The target was ADP-ribosylation factor, a small GTP-binding protein that helps control traffic between cell membranes, here from a eukaryote. The site was a helical surface flanked by loops. Its helices supplied R80, Y81, L83, P84, Q85, V87, E88 and R95, then E124, N125, L126 and E130; its loops added W115 and G127. It was therefore a mixed surface: a greasy, partly aromatic middle with charges of both signs around it.

Target sequence: MGILMTGLDAAGKTTILYKLRLGEVVTTIPTIGFNVETVEYKNILFRCWDVGGPDKIRPLWRHYYTDTSCIIFVVDSNDRYRLPQVVEEMNTLLREDRMRHLPLLVFANKQDLPWAMTVNEVKENLGLEEVGRGRPWLIQGTSAATGDGLYEGLDWLSQILQKS

The binder was a 75-residue helical minibinder. Structures and outcomes alike were computed: a structure prediction model scored each interface and that score set the verdict, with no assay behind it.

Starting design: DLTIAEIYRVAKAEFGVELGKALAVAAIVMRDLRRGVSPAPPRSRRVRRARRFIRRHRRPFRRFARRLRRVARAR

Computed backbone of the complex, before any changes:
């Protein structure tokens, strides 16, 4: 059972993995210049990498799609000016045939910051109602700094995966 | 008001991924300026960068802005 956790750099993915404290984060150091961080939580294997890398690295992401049962997309709620890039990268990922129907959990992260968009603002600005058509989805406000929202999101995802 | 996804969709359709992202960011920065959304100093640096970008891409940005207004009215 594999979870892809992805998003732009600096969205807080590594901090989330650290806050979950479920095991050592293992960084794969491939000769191909593409790093994957791996951690296990309750018999679920997380694989985590940044979207938005060089075009030559993007085909390597497909190597991991076969083992993927669901997607966590982490968004920096405090950085609206990167949202056009988030929209592009999220849509490109979810258009893949293997990814089109997978459950999607969006972490609207960094809710602890004073200028962070609300969860509803993130939902609207990413067009998640359209993106989520045809798949189970949820947007969850989180703060990796405090741990707020992380387990609520994971509990939803666990429930979705048990029903399939 | 158009969402960021809607703004980017218009920009991408007209100008492709890379220029579309940049045009969308510039439009969003200028929109936030008009609204006075953020009190923080980083906005002034972002505003200057956005204005410089718009000067360098004057024709595409005017066309983009007209299209955004048309899309907003059609909603």
């Amino acid at each position: 059972m594999g979870i892809l956790m992805t998003g732009l750099d600096a969205a807080g993915k590594t901090t989330i993995l650290y806050k979950l404290r479920l095991g050592e984060v293992v960084t794969t150091i491939p000769t191909i210049g593409f790093n994957v961080e791996t951690v296990e939580y309750k018999n679920i294997l997380f694989r985590c990498w940044d979207v938005g890398g060089p075009d030559k690295i993007r085909p390597l992401w497909r190597h991991y799609y076969t083992d993927t049962s669901c997607i966590i997309f982490v968004v920096d709620s405090n950085d609206r000016y990167r949202l056009p890039q988030v929209v592009e990268e999220m849509n490109t990922l979810l258009r893949e045939d293997r990814m089109r129907h997978l459950p999607l959990l969006v972490f609207a992260n960094k809710q602890d910051l004073p200028w962070a968009m609300t969860v509803n603002e993130v939902k609207e600005n990413l067009g998640l109602e359209e993106v989520g058509r045809g798949r189970p989805w949820l947007i969850q406000g989180t703060s990796a700094a405090t741990g707020d929202g992380l387990y609520e999101g994971l509990d939803w995802l666990s429930q979705i995966l048990q029903k399939s | 008001d158009l969402t960021i996804a809607e703004i980017y969709r218009v920009a991408k359709a007209e100008f492709g991924v890379e220029l579309g992202k940049a045009l969308a960011v510039a439009a969003i920065v200028m929109r936030d300026l008009r609204r006075g959304v953020s009190p923080a100093p980083p906005r002034s640096r972002r505003v200057r960068r956005a204005r410089r970008f718009i000067r360098r891409h004057r024709r595409p940005f005017r066309r983009f802005a007209r299209r955004l207004r048309r899309v907003a009215r059609a909603r």

In the starting design, helix 1 of the binder laid I4, A5 and Y8 against L83, P84, V87, E88, N125 and L126 of the target, with R9 and K12 forming salt bridges to E130 and E88. Helix 2 ran V17, K21, A24, V25, I28, V29 and D32 along the target from E88 to R80. P39, in the loop after it, met W115, and R46 in helix 3 met Y81.

The first design carried A5F/V29F. A5, on helix 1, sat against V87 and L126 and shared a backbone-to-backbone hydrogen bond with N125; V29, on helix 2, sat against Y81. Under the A5F/V29F variant, interaction with the target was predicted to be strongly disfavoured, and the starting design remained the running best. The model could not place either new side chain reliably. Two large rings had replaced two small side chains, so crowding was a likely cause, though the pair could not show which one mattered.

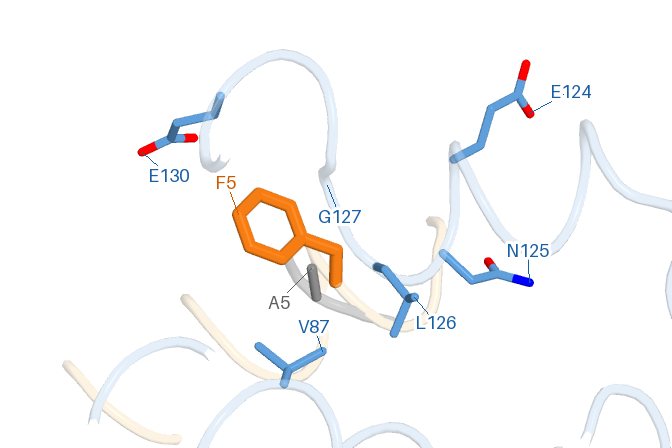
A5F in close-up, with the old side chain gray, the new one orange and target residues V87, N125 and L126 among those in blue. Here and below, any dashes link polar atoms that lie close in one sampled model; some don't hold up in repeat predictions, and the text doesn't count them.

Next came K21I. K21, on helix 2, lay along Q85 of the target. Once K21I was introduced, the binder became a much weaker binder by prediction, and the mutation was dropped. No dependable pose was returned, so there were no new contacts to read. Isoleucine is shorter than lysine and uncharged, which probably suited the polar Q85 less well.

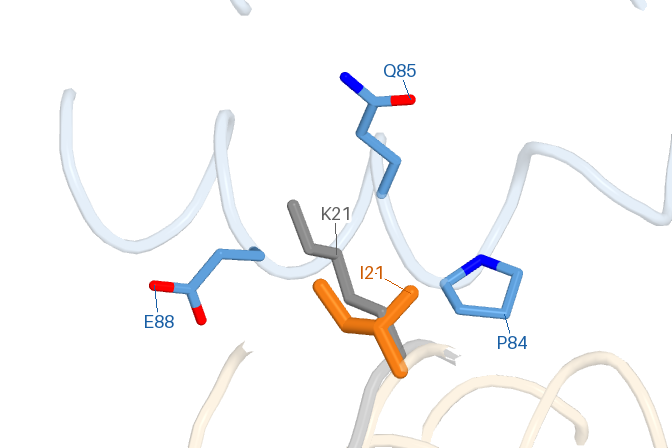
K21I laid onto the earlier design's pose, near target residues P84, Q85 and E88.

V25T/S38P followed. V25, on helix 2, rested on P84, while S38, in the loop after that helix, had no steady contact with the target. Once V25T/S38P was made, the modelled interaction with the target was strengthened, and this design became the running best. T25 turned to Y81, packing there and giving a side-chain hydrogen bond to its backbone. P38 only grazed W115. Elsewhere R46 gained a salt bridge with D79, while P39 lost W115. The new hydrogen bond may have helped, but the two mutations were not separated.

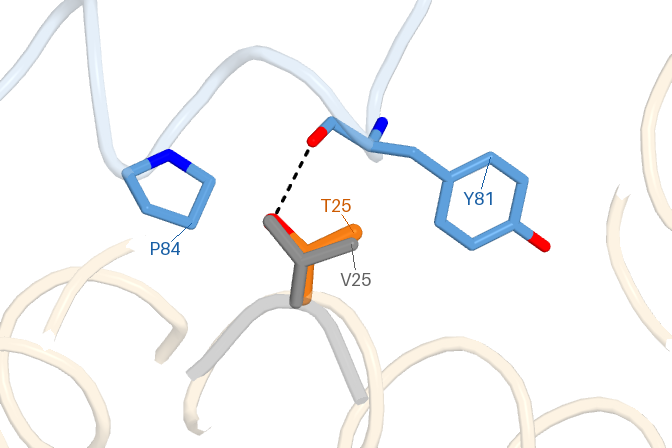
V25T in close-up, with target residues Y81 and P84.

From this new running best, K12F was tried. K12, on helix 1, held a salt bridge with E88 of the target, with the like charge of R95 close by. Where K12F was made, this binder's affinity slipped badly in the prediction, and K12 was kept. The interface could no longer be modelled with confidence. Phenylalanine has no charge to offer E88, and losing that pairing was the simplest explanation.

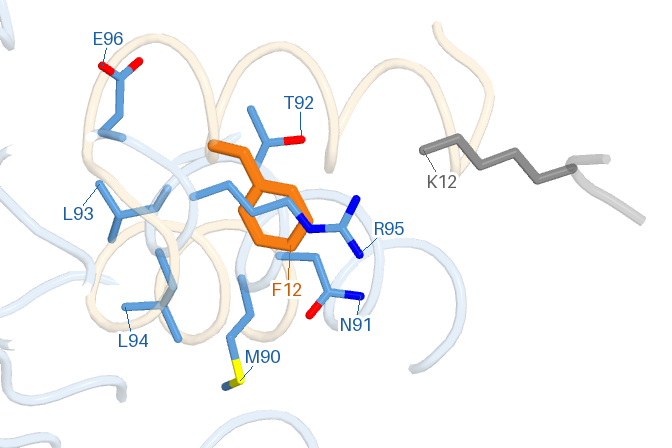
K12F laid onto the earlier design's pose, near a target stretch that includes L94, R95 and E96.

I4D/R35A changed both helices. I4 filled a patch formed by L83, P84 and N125, and its backbone hydrogen-bonded to N125; R35, on helix 2, had no steady contact. Under the I4D/R35A variant, interaction with the target was expected to be heavily disfavoured, so neither mutation was carried forward. No trustworthy arrangement emerged. A charged aspartate is poorly suited to the greasy surface of L83 and P84, which made I4D the likelier culprit, though R35A was never tested apart from it.

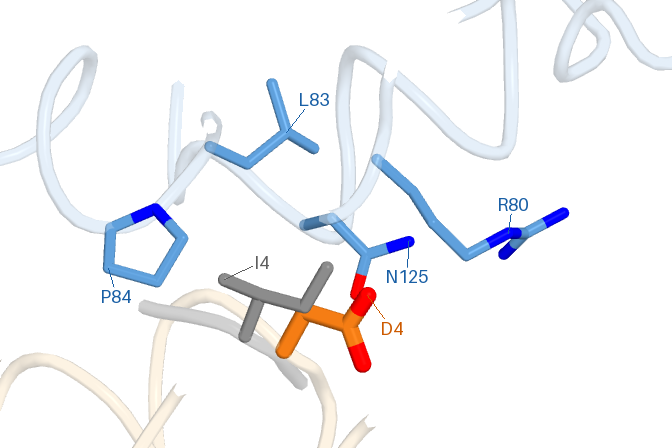
I4D laid onto the earlier design's pose, with target residues R80, L83, P84 and N125.

P38V then altered the loop proline that had just been adopted, whose only contact was its slight touch on W115. Once P38V was introduced, the binder became neither a tighter nor a weaker binder in the prediction, and P38 stayed. V38 made no steady contact with the target. With so little contact at stake, a small effect was unsurprising.

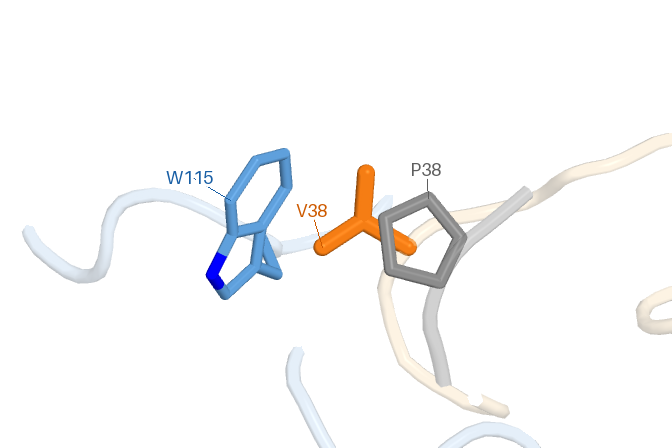
P38V in close-up, beside target residue W115.

T3V/R46Q paired two distant positions. T3, in the loop leading into helix 1, packed against E124; R46, on helix 3, packed against Y81 and formed the salt bridge with D79. Once T3V/R46Q was made, the computed interaction with the target was severely undermined, and the running best held. Neither replacement had a reliable pose. Glutamine cannot supply the charge that had paired with D79, and valine gives up threonine's polarity near E124; either loss might have contributed.

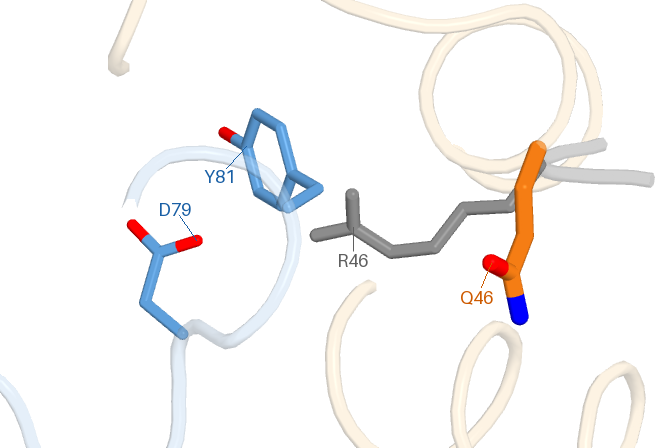
R46Q in close-up, with target residues D79 and Y81.

A5G/T25N returned to two earlier positions. A5 still packed against V87 and L126 with its backbone bonded to that of N125, and T25 held its side-chain hydrogen bond to the backbone of Y81. Where A5G/T25N was made, this binder's affinity was predicted to slip by a large margin, and A5 and T25 were retained. The model settled on no clear interface. Glycine removes the methyl group that A5 offered V87 and L126 and makes a helix more flexible, but N25 could equally have been at fault.

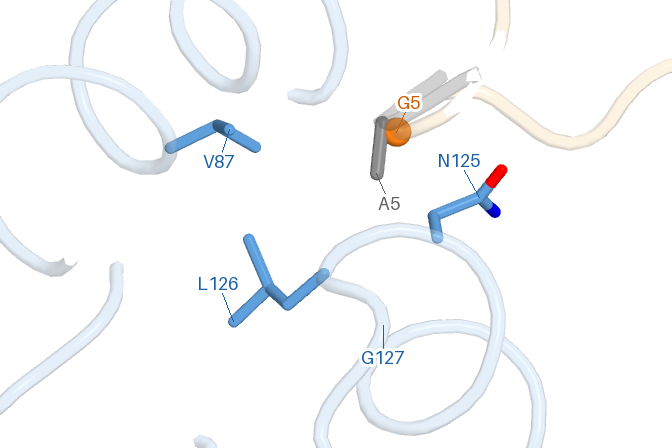
A5G laid onto the earlier design's pose, near target residues V87, N125 and L126.

K12Y/V29F put a ring at each of two positions on the binder. K12 was the partner of E88, and V29 packed against Y81. Under the K12Y/V29F variant, interaction with the target was again forecast to be strongly disfavoured, and the running best did not change. Neither ring could be placed with confidence. Tyrosine, like phenylalanine, lacks the positive charge that E88 had been paired with, although V29F may have shared the blame.

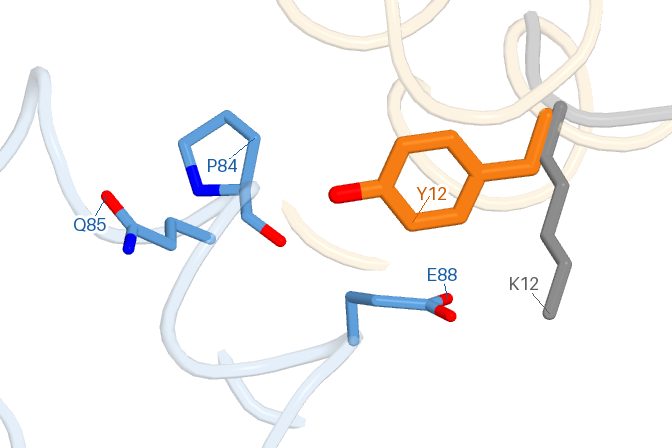
K12Y laid onto the earlier design's pose, with target residues P84, Q85 and E88.

I28E was made alone. I28, on helix 2, packed against Y81 and P84. Once I28E was introduced, the binder became a far weaker binder in the model's estimate, and I28 was restored. The predicted interface dissolved into uncertainty. Putting a negative charge where a greasy side chain had covered a ring and a proline was the probable reason.

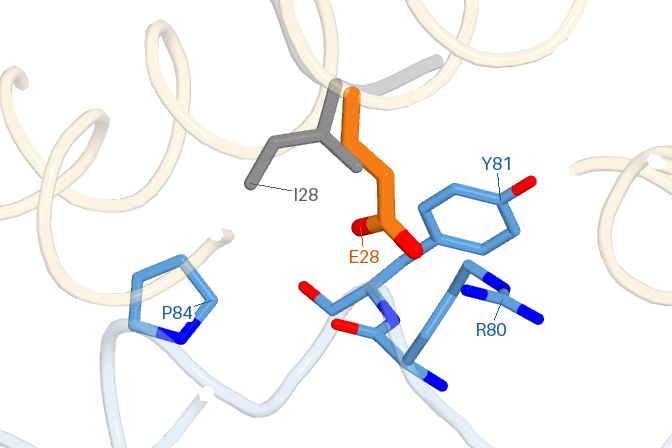
I28E laid onto the earlier design's pose, with target residues R80, Y81 and P84.

I4M exchanged one greasy side chain for another, at the position that covered L83, P84 and N125. Once I4M was made, the modelled interaction with the target was greatly undermined, and I4 was kept. Here the pose could be read: M4 retained L83, N125 and the backbone hydrogen bond, lost P84 and reached R80. Those modest shifts do not account for so large a drop. Methionine's longer, more flexible chain may simply have fitted less well.

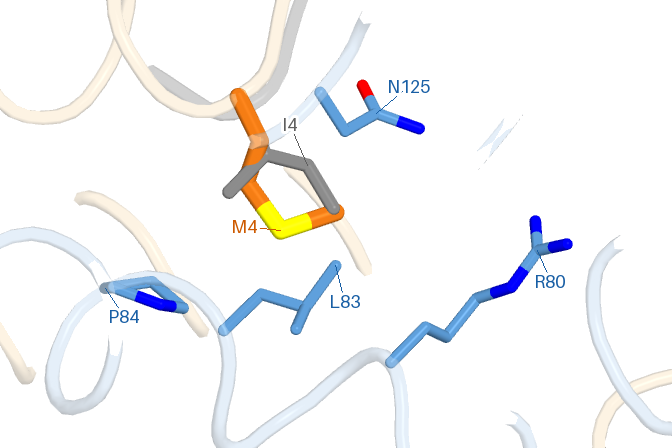
I4M in close-up, with target residues R80, L83, P84 and N125.

A5V enlarged A5 by a small step, in its place against V87 and L126. Where A5V was made, this binder's affinity was preserved in the prediction, with no gain to justify a change, so A5 stayed. V5 kept both neighbours and the backbone hydrogen bond, and also packed against N125. The modest extra bulk appeared to be accommodated.

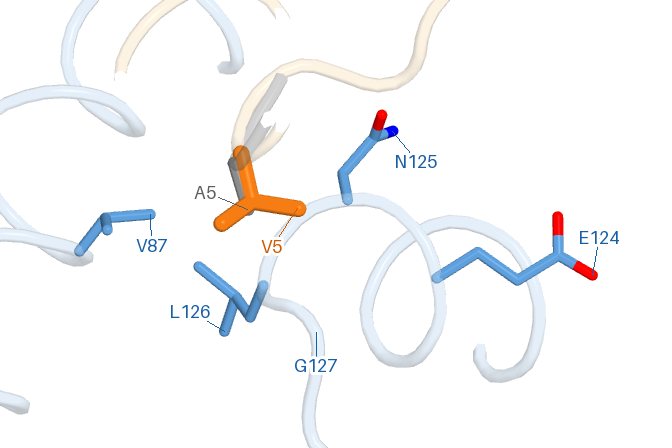
A5V in close-up, with target residues V87, N125 and L126 among those drawn.

K21D placed a negative charge where K21 lay along Q85. Under the K21D variant, interaction with the target was predicted to be markedly disfavoured, and lysine was kept. No confident placement of D21 was obtained. Aspartate is much shorter than lysine and so was less able to cover Q85, which may have been the trouble.

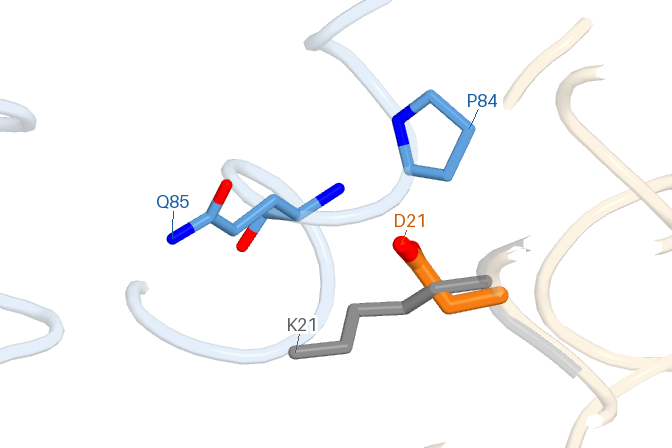
K21D laid onto the earlier design's pose, with target residues P84 and Q85.

K21H tested a ring at the same position, again in place of the lysine beside Q85. Once K21H was introduced, the binder became a much weaker binder, according to the model, and K21 remained. H21 had no dependable contacts. Histidine is polar but lacks lysine's long, flexible chain, the feature that all three replacements here had given up.

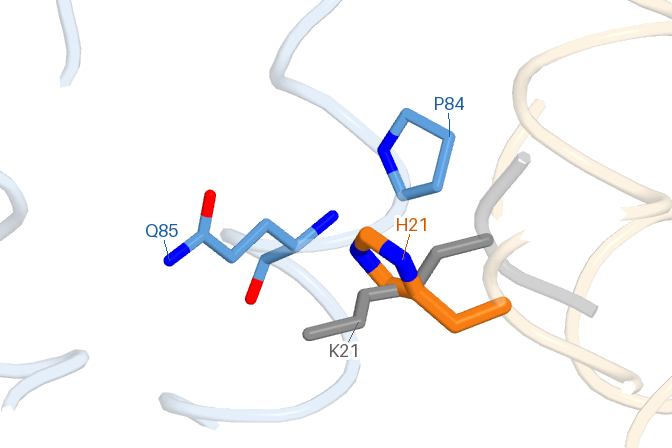
K21H in close-up, with target residues P84 and Q85.

Y8E/I28V changed a central pair. Y8, on helix 1, packed against P84, V87 and E88 and hydrogen-bonded to E88; I28 packed against Y81 and P84. Once Y8E/I28V was made, the expected interaction with the target was deeply undermined, and both original residues were kept. The pose was too uncertain to interpret. E8 loses the aromatic ring and brings a negative charge towards E88, a plausible cause, with I28V not excluded.

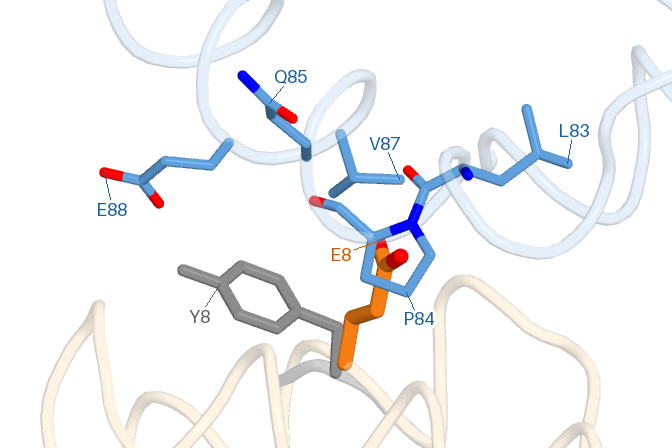
Y8E laid onto the earlier design's pose, near target residues P84, V87 and E88.

A24V added bulk on helix 2, where A24 packed against P84. Where A24V was made, this binder's affinity slipped in the prediction, plainly though not drastically, and A24 stayed. V24 still packed against P84, but Y8 lost its own contact there. The larger side chain may have crowded the tyrosine away from the shared proline.

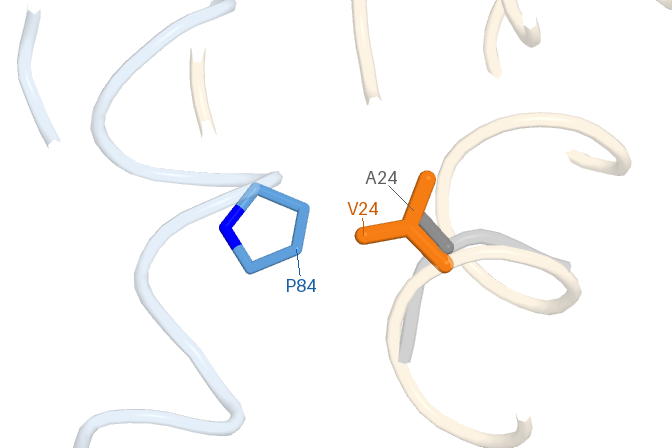
A24V in close-up, with target residue P84.

A5L/A24G moved two small residues in opposite directions: A5, against V87 and L126, and A24, against P84. Under the A5L/A24G variant, interaction with the target was computed to be strongly disfavoured, and the running best was untouched. L5 met V87 and N125 but not L126, and G24 had no steady contact. I4 gained R80, while T3 lost E124, Y8 lost V87 and I28 lost P84. Such widespread losses suggested that the helices had shifted, without showing which mutation was responsible.

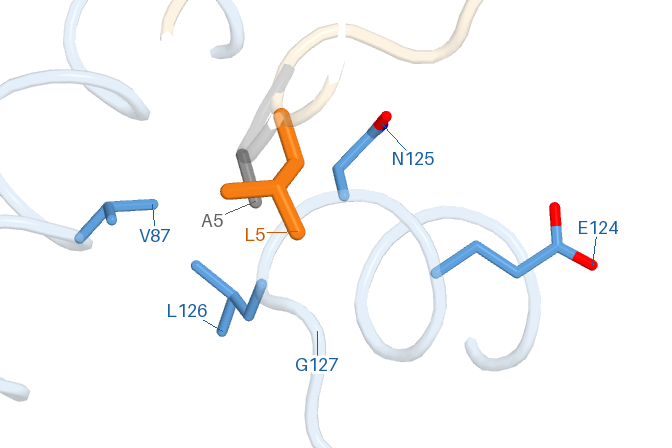
A5L in close-up, with target residues V87, N125 and L126 among those drawn.

Y8K/R46L altered Y8, with its packing on P84, V87 and E88 and its hydrogen bond to E88, together with R46, which packed against Y81 and paired with D79. Once Y8K/R46L was introduced, the binder became a far weaker binder by prediction, and neither mutation was adopted. No reliable interface was found. K8 could in principle have paired with E88, so the missing aromatic ring was the likelier loss at that position; R46L also removed a charge.

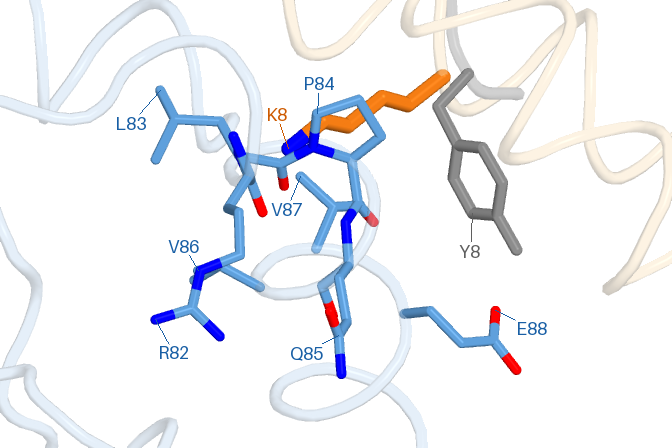
Y8K laid onto the earlier design's pose, near target residues P84, V87 and E88.

P39Q changed the loop residue next to P38. In the running best, P39 packed against Y81. Once P39Q was made, the predicted interaction with the target was strengthened, and the design became the new running best. Q39 kept Y81, packed against W115 and formed a side-chain hydrogen bond to the backbone of W115. R46 lost its salt bridge with D79, but kept its packing on Y81. The polar side chain, able to hydrogen-bond where proline's could not, probably outweighed that loss.

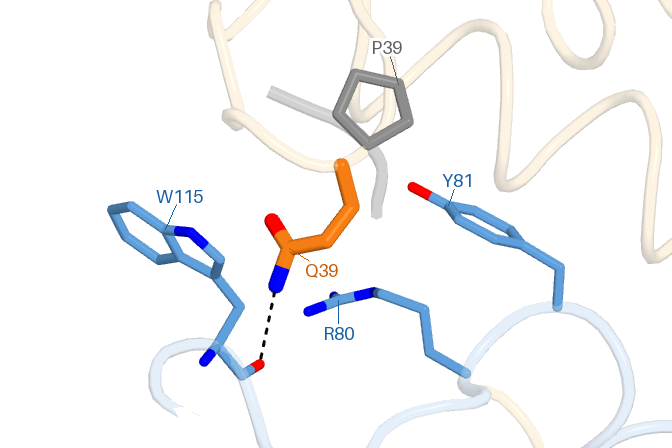
P39Q in close-up, with target residues R80, Y81 and W115.

The overall best was therefore the starting design with V25T, S38P and P39Q, and it was predicted to be far better than the start.

Final design: DLTIAEIYRVAKAEFGVELGKALATAAIVMRDLRRGVPQAPPRSRRVRRARRFIRRHRRPFRRFARRLRRVARAR

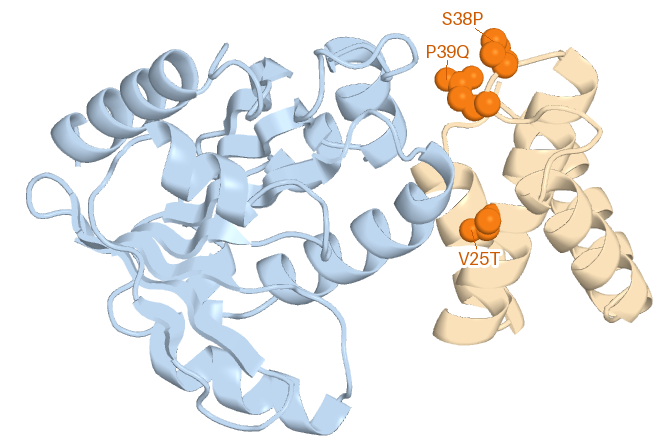
The whole final complex, with the target pale blue, the binder pale orange and the side chains that differ from the start shown as orange spheres.

For this target, the predictions favor a binder whose first helix keeps its greasy face intact. Position 4 wants isoleucine against L83, P84 and N125: even methionine was costly. Position 5 wants a small side chain, alanine or valine; glycine, leucine and phenylalanine all appeared in failed designs, though always beside a second mutation. Position 8 seems to want tyrosine, whose ring covers P84 and V87 while it hydrogen-bonds to E88; neither charged replacement fared well, again in pairs. Position 12 wants a positive charge for E88, not a ring.

On the second helix, position 21 wants lysine beside Q85, since isoleucine, aspartate and histidine each failed alone. Position 24 wants alanine, because valine was harmful, and position 28 wants a greasy residue rather than a charge against Y81 and P84. Phenylalanine at 29 is best avoided, though it was never tested alone. Threonine at 25 looks useful for its hydrogen bond to the backbone of Y81, but its gain came together with S38P.

In the loop, glutamine at 39 has the clearest support, reaching both Y81 and W115, while position 38 tolerates proline or valine. Arginine at 46 is worth keeping for its packing on Y81, though its salt bridge with D79 seems dispensable. R9 with E130 and D32 with R80 and Y81 were never varied; their matched charges are sensible to preserve, but their importance remains untested.